Minibinder variants against maleate cis-trans isomerase

The target is maleate cis-trans isomerase from Aneurinibacillus.

Target sequence: MCYCEETYGIEQYQLKEGKLFKSWNERITFYYDPNEGERQTDYLANNLGWFVVSSKLKRVLDSLEKGNIQYFPVRIIDKCTNEPLEGYFVANIINVVDALCLEHSKDSVFELDGEKIYSVQKYALTKENVAGNHIIKLKGDEIPVFVSEKFREEIEKNGIIGCDFQEVKVV

Starting binder sequence: GAYQLFTKQEREVSEYINSLSEEEILEAMKKVADEKGLDPSDPKNKFIFFLGVFDMLFAKLFN

Computed backbone of the complex, before any changes:
Amino acid sequence: MCYCEETYGIEQYQLKEGKLFKSWNERITFYYDPNEGERQTDYLANNLGWFVVSSKLKRVLDSLEKGNIQYFPVRIIDKCTNEPLEGYFVANIINVVDALCLEHSKDSVFELDGEKIYSVQKYALTKENVAGNHIIKLKGDEIPVFVSEKFREEIEKNGIIGCDFQEVKVV
Amino acid sequence: GAYQLFTKQEREVSEYINSLSEEEILEAMKKVADEKGLDPSDPKNKFIFFLGVFDMLFAKLFN
């Protein structure tokens, strides 16, 4: 598990909204706790919810996606040994696809201060719009990341550690 | 098929959220809005708002 407290003015959402990002600061440092969670993984769990990937995972991503992922070098320091974990990147997925099928999705509506807030609980994606894509974000709901069966197979075949998959409906 | 991608920890938070009642989720939303001074009518704040709710529950489970 990794923790970053200083982002040098970068907002958490800027690496999750599916937009090209130009203002990365290479001083950004995550502190890895080897006593918390799984041992060092290829997809590192972290307090910012950023896609922190090893060089091994990056190679798999590059084999599946061309030009739709930005990679920013990031420092990972083991807090117990004070030694760096080499070859990690923050990945920013900018492939936003209009594939959310609200008609076949399950959502909840919450009211806060007179405003309706919609939250999808069970996703359904349109088959035609996901076809040919391996890792995407959804237009209108950009926080989560969705992947193809081919992506999942490549992750497993290459022994990538730290990815968990929940199947979603394709219509 | 298609799949939502998580870390194991993110999957656990997602499952915890799914176990909450709508009233419990709304209470969490109110806490985030109050702590961050968010106006839910501002489109930018909705993004920060949802991340804030997830982060609060992530910290609760893995603090």

All structures and binding outcomes here come from computational predictions of the complex, not from measurements.

The first variant changes M to W at position 29, and the modelled interaction is about as strong as before. In the binder's second helix, methionine rests against target F110. The larger indole meets target I117 instead, while binder F49 loses its contact with I117, so the change appears to trade one nonpolar contact for another. The starting design remains the parent.

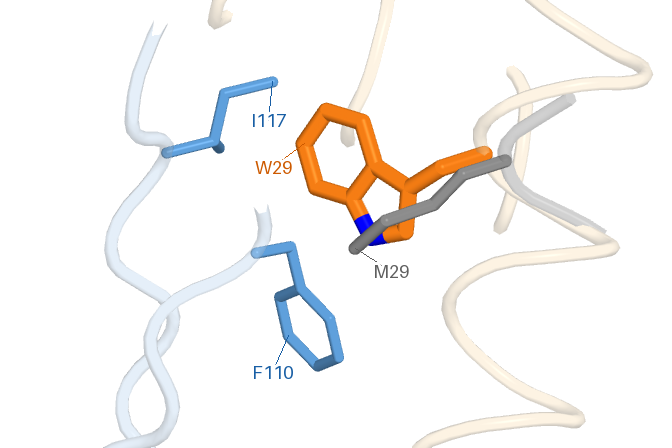
M to W at position 29, with the old side chain in gray, the new one in orange, and target F110 and I117 in blue. Dashes in these pictures mark polar contacts in a single prediction; some don't hold up in repeat predictions, and the text doesn't count them.

Changing E to R at position 22 leaves the prediction level with the parent. Both side chains lie against target F110 from the second helix, and arginine adds a hydrogen bond to the backbone of target V109. Charge seems to matter little here, and E22 stays.

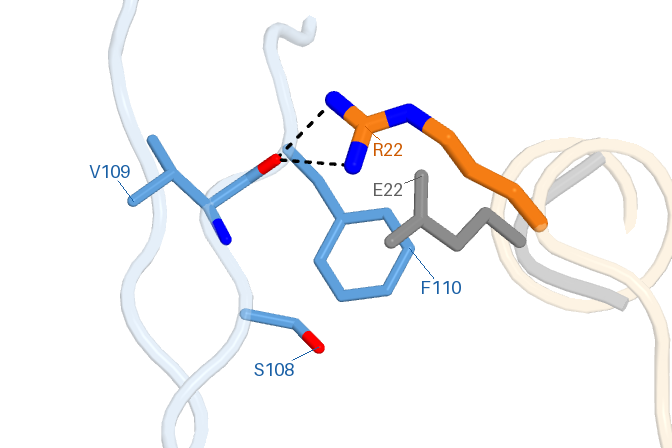
E to R at position 22, beside target S108, V109 and F110.

The next variant combines A to R at position 33 with D to M at position 55, and the modelled interface improves. In the second helix, alanine only grazes target L112, whereas arginine lies along it and forms a salt bridge with target D113. Binder P40 also gains contact with D113. In the third helix, position 55 gives up a hydrogen bond to target Q12 and settles against target N47, L48 and G49, a loop that plausibly suits a flexible, uncharged side chain. Either change could supply the gain, and both pass into the new parent.

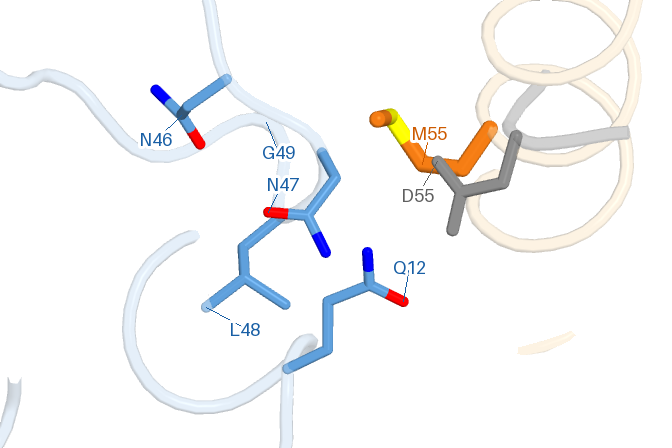
D to M at position 55, with target Q12 and N46 through G49.

With L to K at position 26, the modelled interaction gets weaker. This second-helix leucine contacts target L112, while lysine only skims target E111. The likely cost is a lost hydrophobic contact with no salt bridge to replace it. The parent keeps L26.

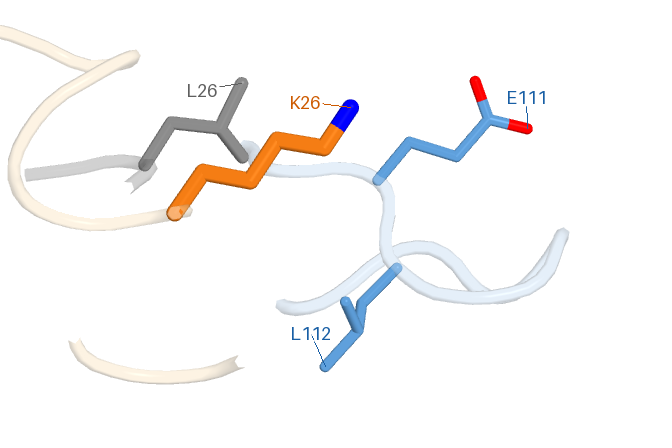
L to K at position 26, near target E111 and L112.

Pairing Q to Y at position 4 with E to Q at position 10 is predicted to destabilize the complex severely. In the parent's strand, Q4 lies against target P144 and F146 and pairs its backbone with target Q166. The new Y4 takes over the place of binder Y3, bonding to the backbone of target V147 and contacting E149, R152 and F165. Binder A2 likewise replaces G1 opposite target E149, which suggests that the strand slips by one residue. In the first helix, position 10 exchanges its hydrogen bond to target Y43 for contact with P144. The two effects cannot be separated, and neither change is kept.

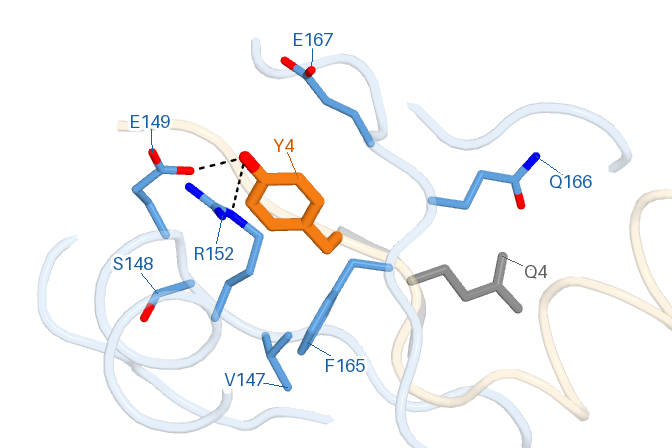
Q to Y at position 4, among target V147, E149, R152 and F165 through E167.

F to D at position 50 makes no appreciable difference to the prediction. The third-helix phenylalanine touches target I117 and S119, while aspartate hardly reaches target I143. Binder M29 picks up contact with I117, perhaps compensating, although binder P40 and F62 lose contact with target E115 and M1, respectively. The ring appears dispensable, but the parent is unchanged.

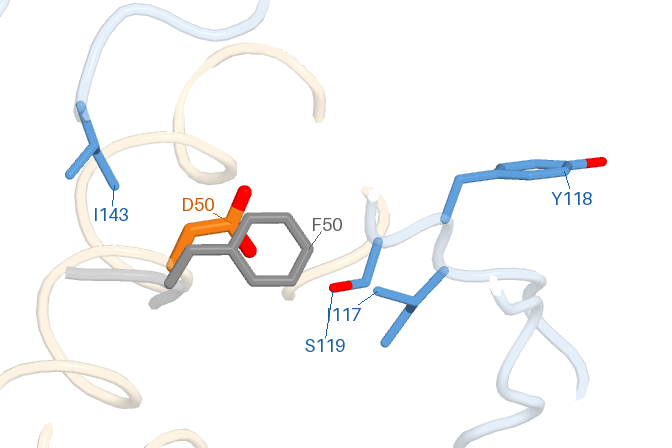
F to D at position 50, with target I117, Y118, S119 and I143.

At the binder's C terminus, N to I at position 63 comes out even in the prediction. Isoleucine sits more fully against target Y3 than asparagine does, but the backbone of binder F62 loses its hydrogen bond to that tyrosine. The two effects may cancel, and N63 is retained.

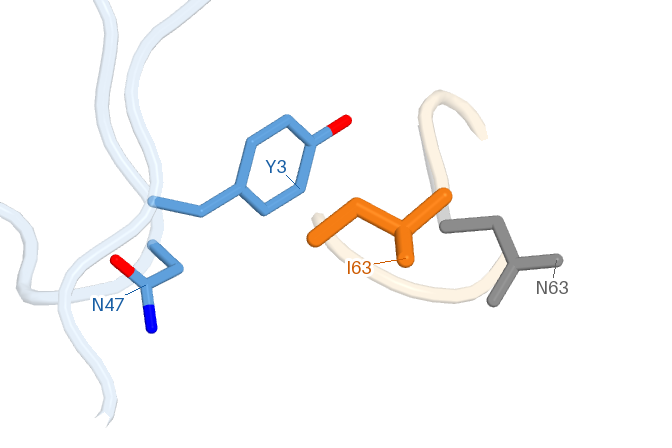
N to I at position 63, near target Y3 and N47.

The modelled interface holds steady with Q to H at position 4. Histidine reproduces glutamine's contacts with target P144 and F146 and preserves the backbone pairing with target Q166. A modest polar ring thus appears to fit without disturbing the strand. The parent keeps Q4.

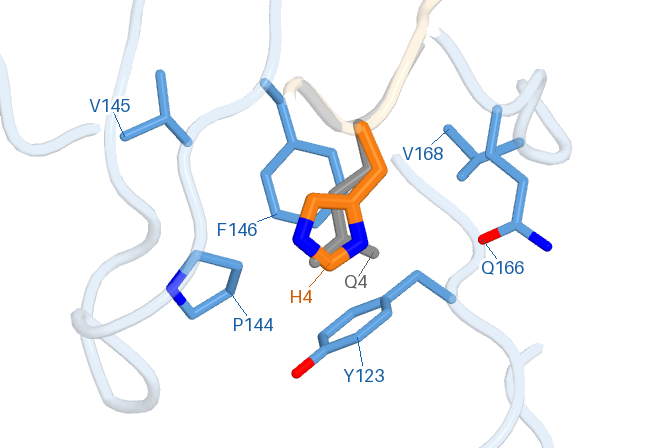
Q to H at position 4, beside target P144, F146 and Q166.

A variant with G to W at position 1 and L to W at position 51 comes out far behind in the prediction. W1 keeps glycine's backbone bond to target E149 and adds contacts that include target V130, N133 and I136. In the third helix, W51 leaves the leucine's contacts with target Y13, K16 and I143 and turns toward N47, L48 and G49. Binder M55 loses target L48, and binder I48 loses target Y13. Crowding around this helix may outweigh the added contacts, though neither tryptophan is tested alone. Both are dropped.

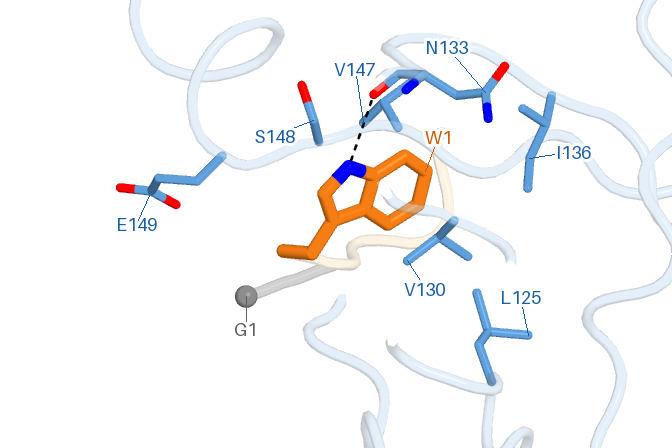
G to W at position 1, among target V130, N133, I136, V147 and E149.

With F to L at position 50, the modelled interaction gets stronger. Where phenylalanine rests on target I117 and S119, leucine makes only glancing contact with I117, Y118 and I143, and binder P40 loses target D113. These contacts do not explain the gain. Since aspartate is neutral here, a side chain that is smaller yet still hydrophobic may simply fit best. This variant becomes the parent.

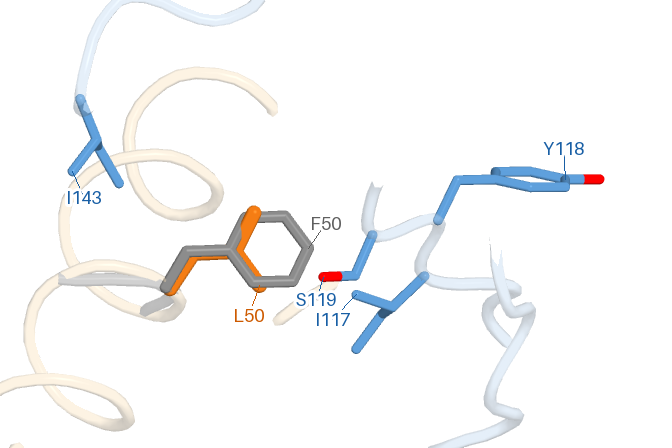
F to L at position 50, with target I117, Y118, S119 and I143.

The modelled interface deteriorates sharply on changing E to R at position 10. Glutamate's hydrogen bond to target Y43 disappears, and arginine brings a positive charge close to target K16. Binder M55 also loses contact with target G49. The missing bond and charge repulsion are the likely causes, and E10 stays.

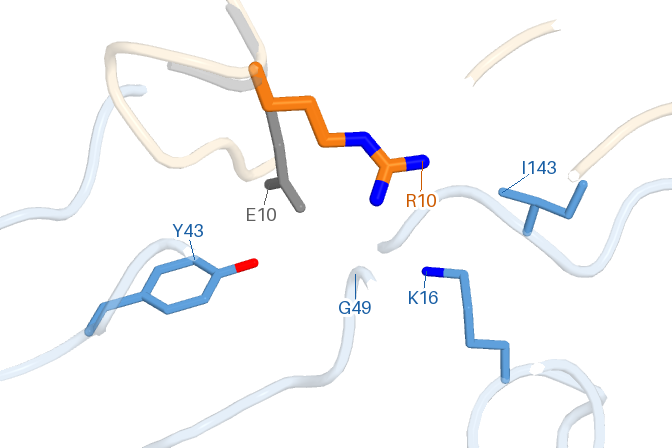
E to R at position 10, with target K16, Y43, G49 and I143.

Together, G to N at position 1 and F to I at position 47 leave predicted binding essentially unchanged. Asparagine keeps the backbone bond to target E149 and adds a hydrogen bond to target E167. In the third helix, isoleucine retains phenylalanine's contacts with target Y13, K16, E17 and I143 but not E142. The changes may each be neutral or may offset one another, and neither is carried forward.

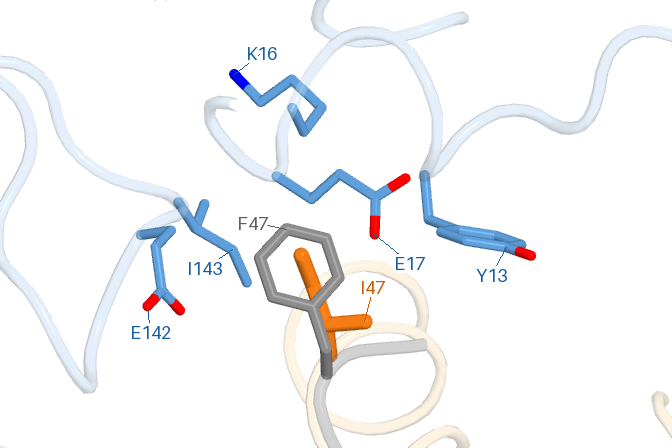
F to I at position 47, with target Y13, K16, E17, E142 and I143.

R to H at position 11 ties with the parent in the prediction. From the first helix, arginine forms a salt bridge with target D164 and a hydrogen bond to the backbone of target F165. Histidine instead makes hydrogen bonds to target D164 and Q166, apparently an adequate substitute. R11 remains.

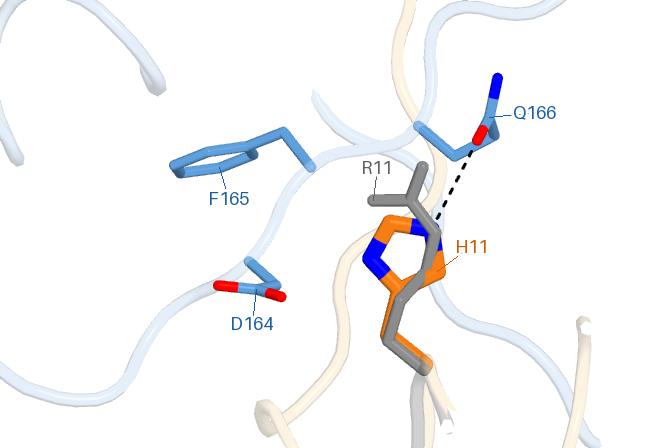
R to H at position 11, beside target D164, F165 and Q166.

Changing F to L at position 49 is predicted to stabilize the complex. Both side chains reach from the third helix to target L112 and I117. The new contacts arise elsewhere: binder L26 meets target F110, binder P40 meets target D113, and binder K44 meets target Y13. The smaller leucine may let the helices settle closer to the target. L49 joins the parent.

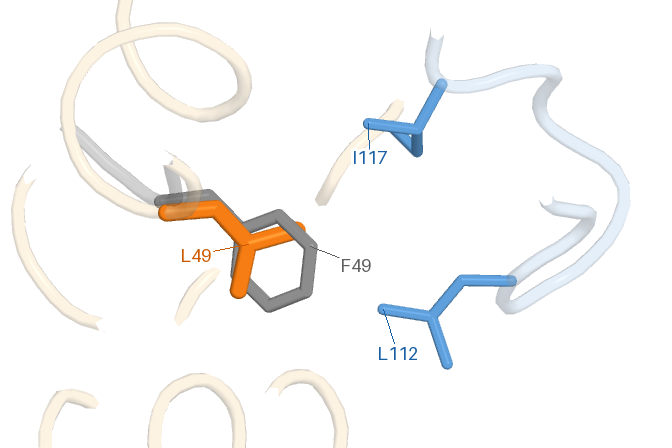
F to L at position 49, beside target L112 and I117.

F to I at position 62 has little effect on the modelled interaction. At the end of the third helix, phenylalanine leans on target M1, which isoleucine only brushes. This contact seems to contribute little, and the parent keeps F62.

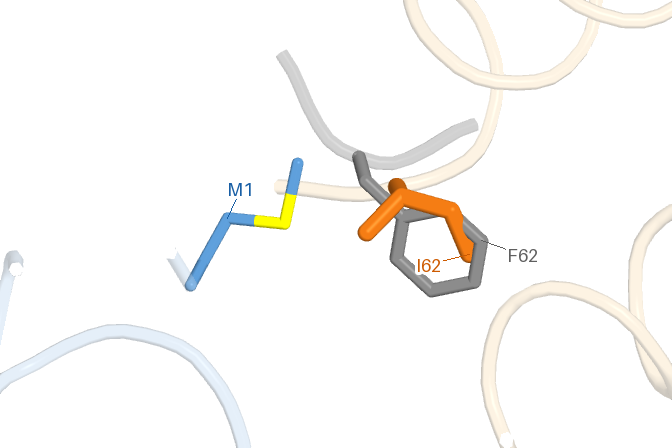
F to I at position 62, near target M1.

With S to Y at position 14 and L to H at position 51, the variant comes out behind in the prediction. Position 14, in the first helix, is marginal either way, with serine grazing target Q166 and tyrosine grazing target I143. H51 stays against target Q12 but abandons Y13, K16 and I143 for L48 and a hydrogen bond to the N47 backbone. Binder Q9, K30 and K46 also lose contacts. Removing the leucine is a plausible cause, though the pairing leaves this unproven. Neither change is kept.

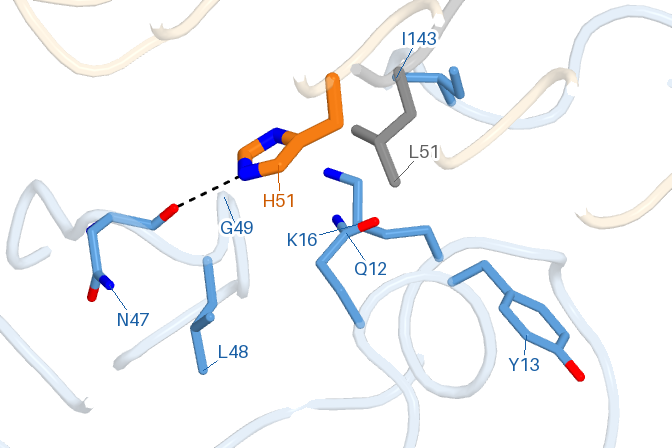
L to H at position 51, among target Q12, Y13, K16, N47, L48 and I143.

The best design overall carries A to R at position 33, F to L at positions 49 and 50, and D to M at position 55. It comes out far ahead of the start in the prediction, and its interface is modelled with confidence.

Final binder sequence: GAYQLFTKQEREVSEYINSLSEEEILEAMKKVRDEKGLDPSDPKNKFILLLGVFMMLFAKLFN

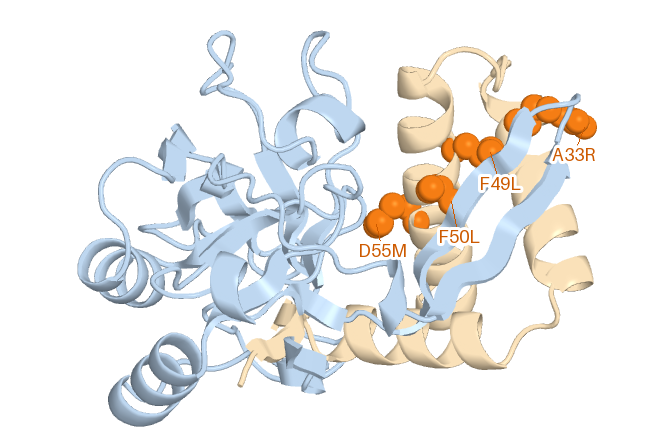
The whole final complex, with the target in pale blue, the binder in pale orange, and side chains that differ from the start as orange spheres.

The predictions favor a binder whose N-terminal strand pairs in register with the target backbone, placing binder Y3 against target R152 and F165, and binder L5 among target Y43, F51, V147 and F151. Binder position 4 accepts glutamine or histidine. In the first helix, they favor glutamate at position 10 to bond with target Y43, and a hydrogen-bond donor at position 11 for target D164.

Along target F110, L112 and I117, the favored side chains are hydrophobic and moderate in size, with leucine at binder positions 26, 49 and 50. Binder R33, bridging to target D113, and binder M55, against target N47 through G49, are favored as a pair. Nonpolar residues at binder positions 47 and 51 cover target Y13, K16 and I143, while binder positions 22, 29, 62 and 63 tolerate the replacements tried.

The predictions argue against arginine at binder position 10 and lysine at position 26. Less certainly, because the evidence comes from paired changes, they also disfavor tyrosine at position 4, which accompanies a slipped strand, and tryptophan or histidine in place of binder L51.